Side-chain changes in a minibinder against a bacterial GIY-YIG domain-containing protein

The starting design was a 67-residue minibinder that laid three helices against a bacterial GIY-YIG domain-containing protein. Every structure and outcome here was computed, so better and worse refer to predictions and never to measured affinities.

Target sequence: MFFIYIIFSAKVCRKYIGQTEDLALRLEQHNSNFYKSYTNNKGPWVLIHFECYETRSEALRREKYLKSGAGRDWIKLTYSV

Starting binder: QSREEAREEARREGLEFYRKFYKEKFEEAAKYSPNSKKEMERNIAKILENPKNQEIIKDYYDFLASQ

Binder helix 1 ran along a target strand, hydrogen bonding to it through Tyr18, Tyr22 and Lys25. The binder's Tyr22, Phe26, Met40 and Ile44 gathered around target Phe50. Helix 2 also reached the target helix carrying Leu23, Ala24 and Leu27, while helix 3 covered the patch around target Phe8 and Val46. Each round mutated the incumbent, meaning the best design so far.

Round 1 combined p.Lys25Trp and p.Met40Asn, which sharply reduced predicted binding. Binder Lys25 had hydrogen bonded to target His49 and Tyr79, and Met40 had rested against target Phe3, Phe50 and Cys52. The variant could not be placed reliably. Losing the lysine's bonds or putting an amide on a greasy patch could each have been responsible, and neither mutation was kept.

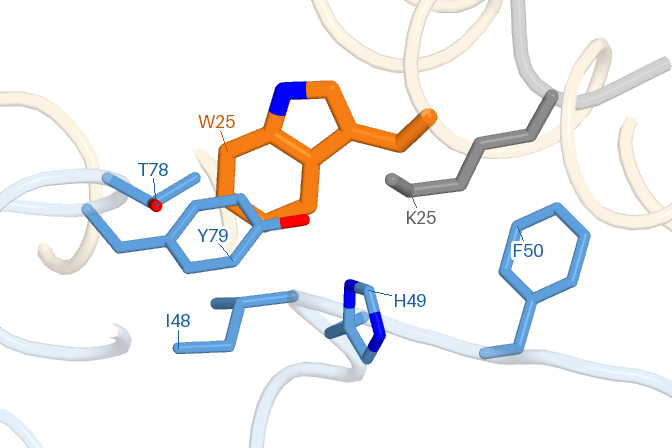
The p.Lys25Trp variant laid onto the earlier design's pose, with the old side chain gray, the new one orange, and target residues including His49 and Tyr79 blue. In every panel, a dashed line is a polar contact in that particular model; the text follows the consensus of the predictions, so the two can differ.

Round 2 tried p.Met40Trp, and the target was predicted to find it an essentially unchanged partner. Tryptophan retained the contact with target Phe50 but gave up Phe3 and Cys52. Perhaps a broad ring on Phe50 was worth about as much as methionine's flexible reach. Met40 stayed.

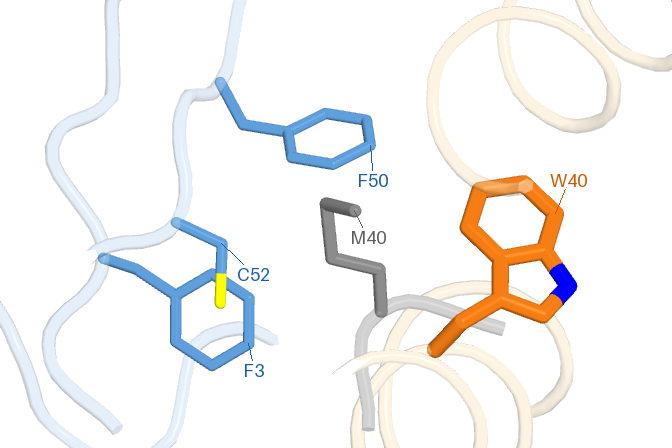
Binder p.Met40Trp beside target Phe3, Phe50 and Cys52.

Round 3 introduced p.Ala29Gln and p.Asn43Ala, and predicted affinity increased. Binder Ala29 had made no lasting contact, whereas glutamine was long enough to hydrogen bond to the backbone of target Cys52. Ala43 gave up asparagine's bonds to the target backbone at Leu23 and Ala24 but still sat against Phe3 and Leu23. Binder Ile47 also reached target Leu23, while Tyr22 lost its backbone bond to target Leu47. Either mutation could have supplied the benefit, and both were carried forward.

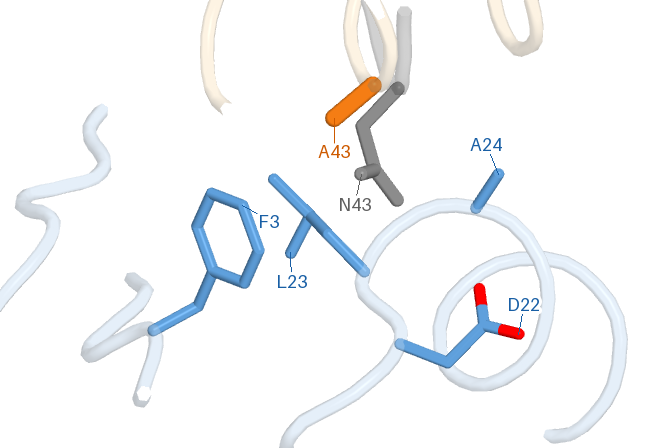
Binder p.Asn43Ala beside target Phe3, Leu23 and Ala24.

Round 4 paired p.Ile44Val with p.Lys46Trp, and the variant's computed affinity sank far below the incumbent's. Binder position 44 still met target Phe50, and position 46 still met target Ala24, so the contacts did not explain the drop. Valine may have filled its space less well, or tryptophan may have been too bulky. Both were discarded.

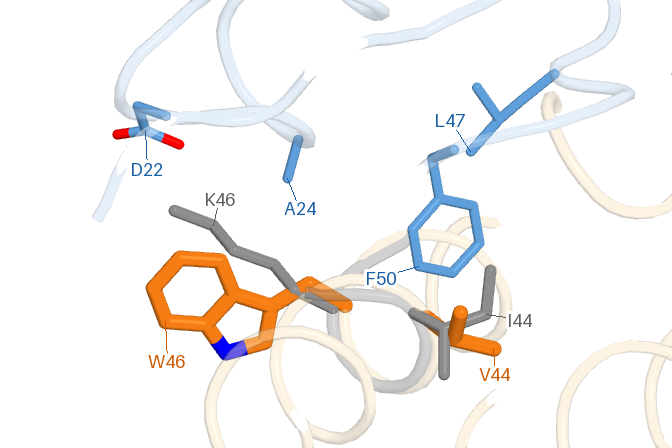
Binder p.Ile44Val and p.Lys46Trp with target Ala24, Leu47 and Phe50.

In round 5, modelled affinity after p.Lys25Trp and p.Tyr60Val stood far below that of the incumbent. Binder Lys25 had only grazed the target in this background, but Tyr60 had covered target Phe8, Val46 and Ile48, a span that valine would struggle to match. As with the earlier Trp25 variant, no dependable pose emerged. That cast suspicion on the tryptophan without isolating it, and the pair was dropped.

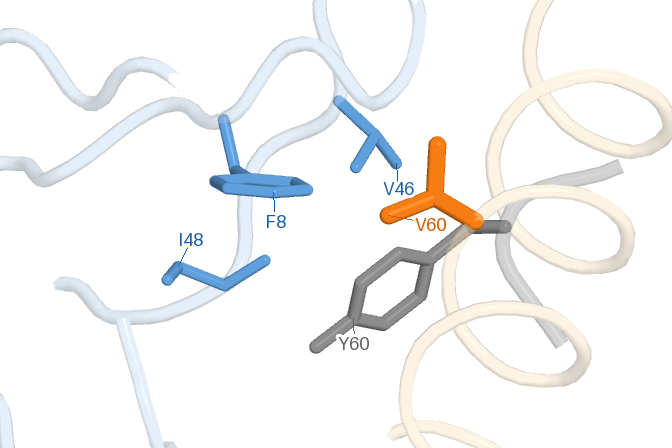
Binder p.Tyr60Val with target Phe8, Val46 and Ile48.

Round 6 brought p.Phe26Met and p.Ile56Phe, which, per the model, impaired recognition of the target. Binder Met26 stayed on target Phe50. At position 56, the ring kept target Pro44 but traded Val46 for the polar Asn31, plausibly a poorer match for a hydrophobic side chain. Binder Tyr22 also shifted its hydrogen bonding along the target backbone. The incumbent remained.

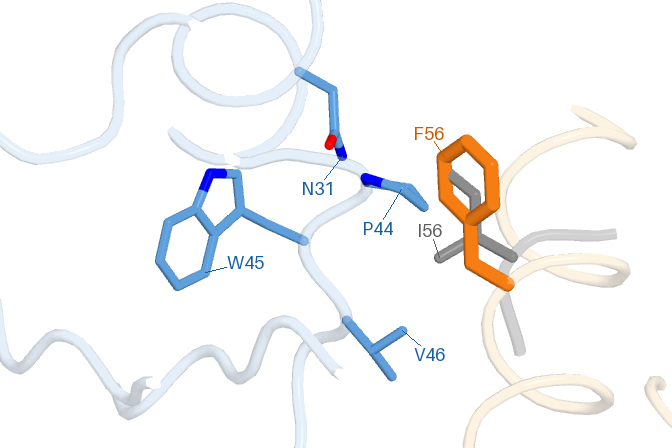
Binder p.Ile56Phe among target Asn31, Pro44 and Val46.

Round 7 tested p.Phe26Ile alone, and its effect on predicted binding was to improve it. Isoleucine leaned on target Phe50 as phenylalanine had, but new contacts appeared around it: binder Lys25 with target Phe50, Gln29 with target Glu51, and Ser36 with target Met1. The smaller, branched side chain may have let the helices settle closer. This became the incumbent.

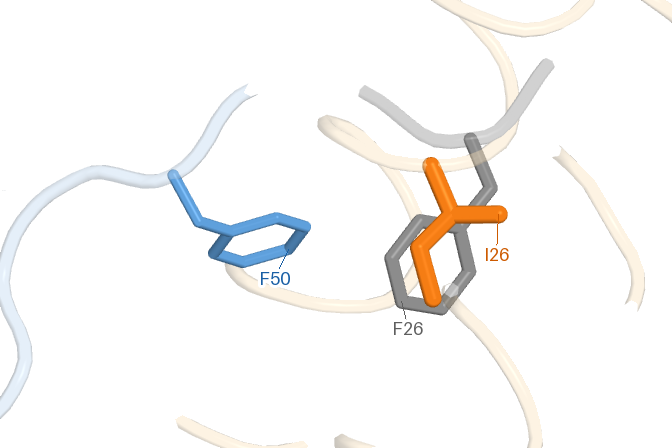
Binder p.Phe26Ile next to target Phe50.

Round 8 engineered in p.Lys25Met and p.Gln29Ala, making a partner expected to be much looser. Binder Met25 spread along target residues Leu47 to Phe50 but lost the hydrogen bond to His49. Ala29 could not bond to the backbone of target Cys52, although binder Ser33 took up that role. The new contacts apparently did not make up for those of the original polar pair, which stayed in place.

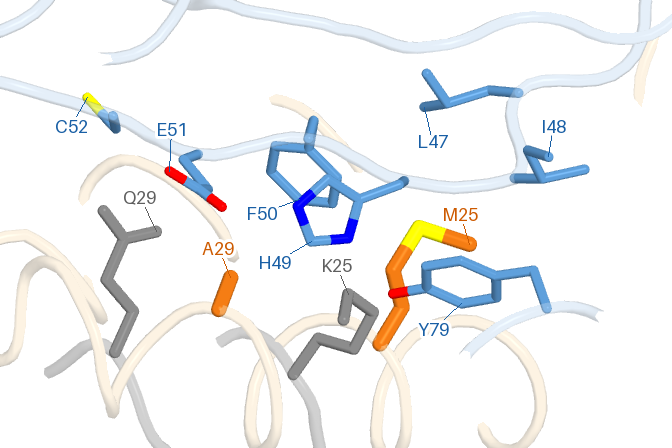
Binder p.Lys25Met and p.Gln29Ala along target Leu47 through Cys52.

In round 9, as a result of p.Ile47Asn, predicted affinity decreased steeply. Binder Ile47 had nestled against target Leu23, Ala24 and Leu27, while asparagine only brushed that area. With no second mutation involved, the likely lesson was that this nonpolar surface needed hydrocarbon packing and offered an amide little in return for shedding water. Ile47 was retained.

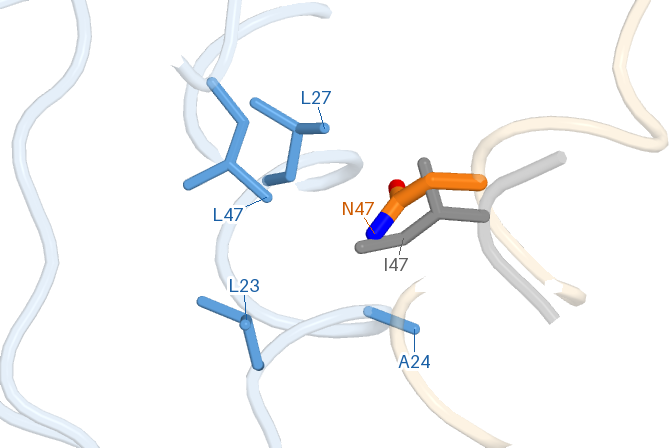
Binder p.Ile47Asn facing target Leu23, Ala24, Leu27 and Leu47.

Round 10 combined p.Tyr22Val and p.Tyr60Ile, and modelled affinity fell below the incumbent's. Binder Val22 still touched target Phe50. Ile60 reached only target Val46, losing Phe8 and Ile48, and binder Ile56 also came away from Val46. Thinner coverage by helix 3 was a plausible cause, though Val22 may have contributed. Neither was kept.

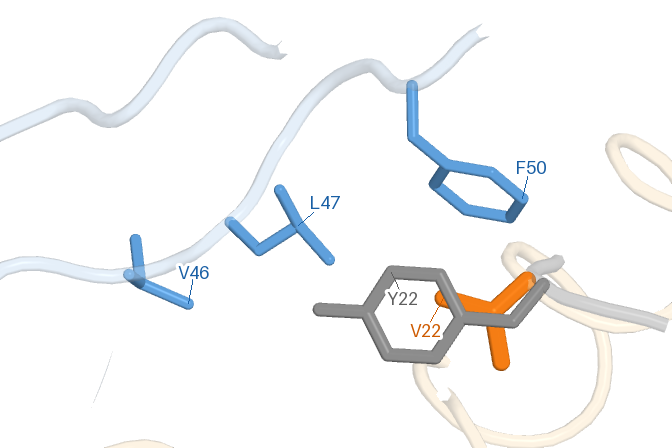
Binder p.Tyr22Val near target Val46, Leu47 and Phe50.

In round 11, computed affinity after p.Asn53Gln stood about level with the incumbent's. Binder Asn53 had scarcely reached target Leu27 and Asn31, and the longer glutamine lay against the former and hydrogen bonded to the latter. Meanwhile, binder Tyr60 exchanged target Ile48 for Ala10. The added bond brought no evident net gain, so Asn53 stayed.

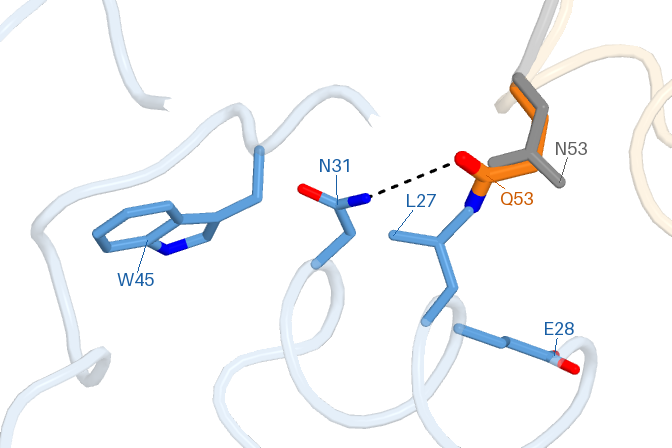
Binder p.Asn53Gln beside target Leu27 and Asn31.

Round 12 made p.Ile26Leu and p.Lys46Val, which the model expected to weaken recognition. Binder Val46 kept lysine's contact with target Ala24, but Leu26 slipped off target Phe50, and Gln29 no longer rested on target Glu51. Leucine and isoleucine are isomers, so branching may have mattered at 26, although the valine could not be cleared. The pair was set aside.

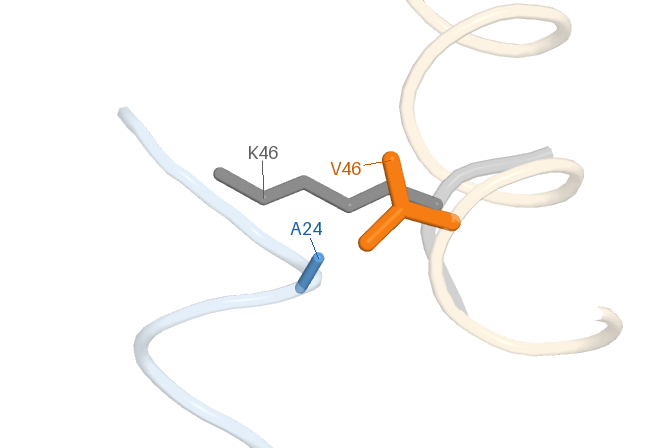
Binder p.Lys46Val next to target Ala24.

Round 13 introduced p.Ala10Arg and p.Tyr22Met, which together improved predicted binding. Binder position 10 had no persistent target contact before or after. Tyr22 had by now been resting only on target Phe50, whereas methionine reached both Ile48 and Phe50. A flexible, nonpolar chain fitting along the strand was the visible explanation, but an indirect contribution from arginine remained possible. Both entered the incumbent.

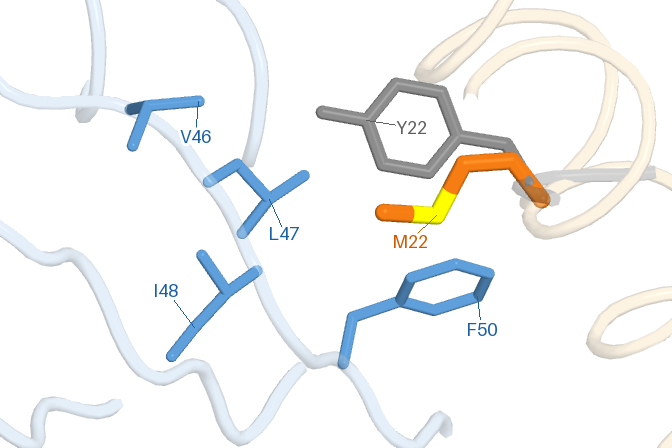
Binder p.Tyr22Met beside target Ile48 and Phe50.

With p.Phe21Ile in round 14, the target was expected to find the binder much the same partner. Binder Phe21 had touched target Tyr79, and isoleucine made no regular contact, suggesting that this aromatic pairing contributed little. The incumbent was unchanged.

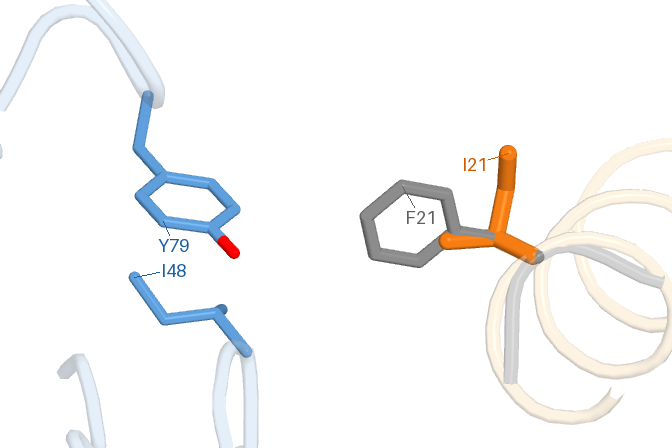
Binder p.Phe21Ile with target Ile48 and Tyr79.

Round 15 paired p.Lys25Arg with p.Tyr60Gln, and computed affinity decreased. Arginine replaced lysine's hydrogen bonds to target His49 and Tyr79 with bonding to the Phe50 backbone, so conserving charge did not conserve the interactions. Binder Gln60 kept target Phe8 and Val46 and swapped Ile48 for Ala10, but offered this greasy patch no ring. Helix 2 also lost some contacts with target Met1 and Phe3. Either mutation could have hurt, and neither advanced.

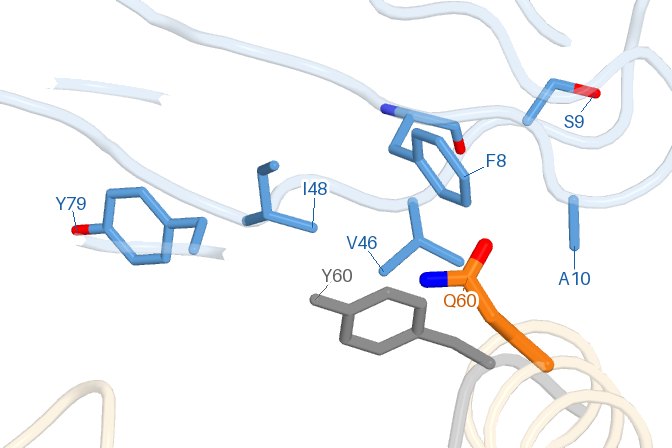
Binder p.Tyr60Gln among target Phe8, Ala10, Val46 and Ile48.

Round 16 tried p.Phe21Gln, and predicted affinity stayed roughly level with the incumbent's. The contact with target Tyr79 disappeared again, and binder Lys25 let go of target His49, as did Met22 of target Ile48. Position 21 thus seemed tolerant of polarity, and the His49 bond looked dispensable on its own. Phe21 remained.

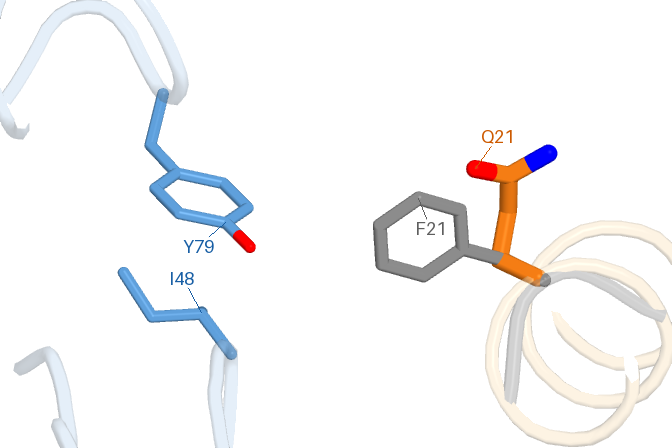
Binder p.Phe21Gln with target Ile48 and Tyr79.

In round 17, expected affinity after p.Ala43Ile and p.Ile47Leu stood below the incumbent's. Binder Ile43 added target Phe3 to alanine's contact with Leu23. The new leucine kept target Leu27 but left Leu23 and Ala24 for the target's own Leu47. Binder Ile44 and Lys46 lost target Phe50 and Ala24, respectively, as though extra bulk or altered branching had displaced helix 2. Both mutations were dropped.

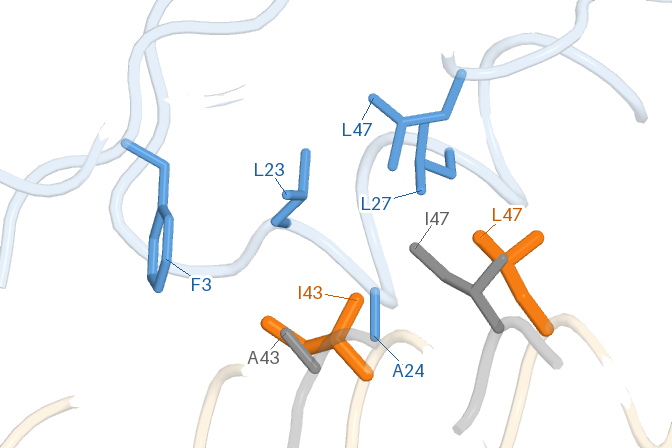
Binder p.Ala43Ile and p.Ile47Leu facing target Phe3, Leu23, Ala24, Leu27 and Leu47.

Round 18 tested p.Ser36Asn, which, per the model, left recognition about as it was. Asparagine preserved serine's contacts with target Met1 and Cys52 and added a hydrogen bond to the Cys52 backbone, while binder Met40 lost target Phe3. These effects may have cancelled, and Ser36 stayed.

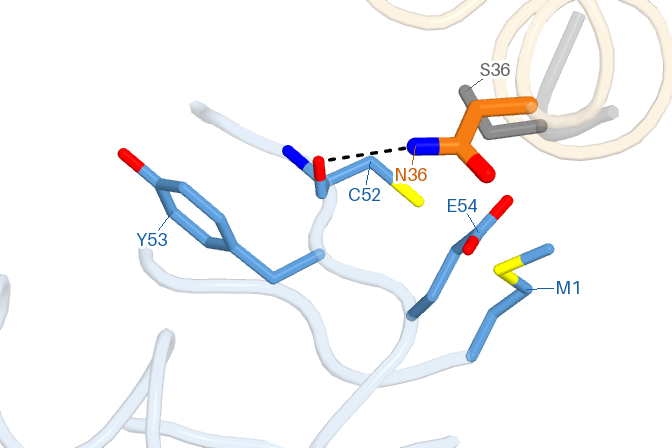
Binder p.Ser36Asn near target Met1 and Cys52.

Round 19 made p.Glu39Val, which did essentially nothing to predicted binding. Valine lay against target Met1 and Phe3 just as glutamate had, suggesting that the carbon portion of the side chain sufficed and the charge mattered little. Glu39 was retained.

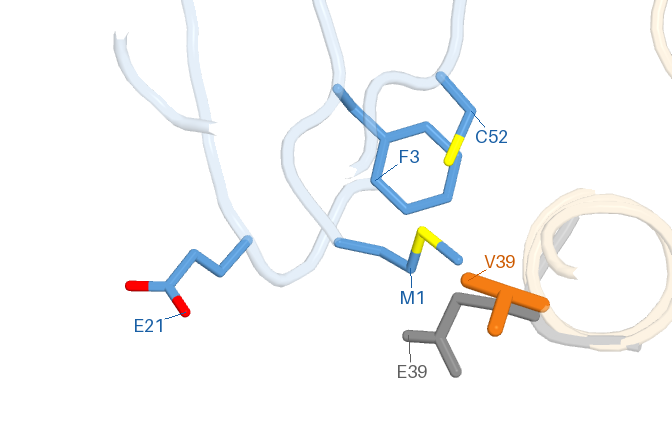
Binder p.Glu39Val beside target Met1 and Phe3.

The best design overall was the round 13 variant, carrying p.Ala10Arg, p.Tyr22Met, p.Phe26Ile, p.Ala29Gln and p.Asn43Ala. It ranked far above the start, with a confidently predicted interface.

Final binder: QSREEAREERRREGLEFYRKFMKEKIEEQAKYSPNSKKEMERAIAKILENPKNQEIIKDYYDFLASQ

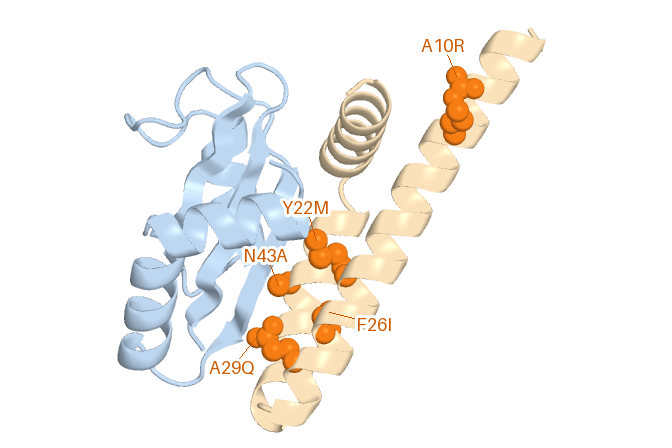
The whole final complex, with the target pale blue, the binder pale orange, and side chains that differ from the start as orange spheres.

Taken together, the predictions favored well-fitted nonpolar side chains around target Phe50, supplied by binder Met22, Ile26, Met40 and Ile44. Of these, only Ile26 was shown to help on its own. Against the target helix, they favored binder Ile47, where a polar replacement was very costly, alongside a small Ala43 and the original Lys46. Over the patch around target Phe8 and Val46, the preferred design kept binder Ile56, aromatic Tyr60 and the untested Phe63. Along the strand, it used long hydrogen-bonding side chains: binder Lys25, Gln29 and the untested Tyr18.

The predictions argued against asparagine at binder position 47 and, with the caution due to paired mutations, against replacing Lys25, Lys46 or Tyr60, adding bulk at 43 or 56, or treating leucine as interchangeable with isoleucine at 26 or 47. Binder positions 21, 36, 39 and 53 tolerated what was tried, and extra hydrogen bonds at 36 and 53 earned no predicted advantage.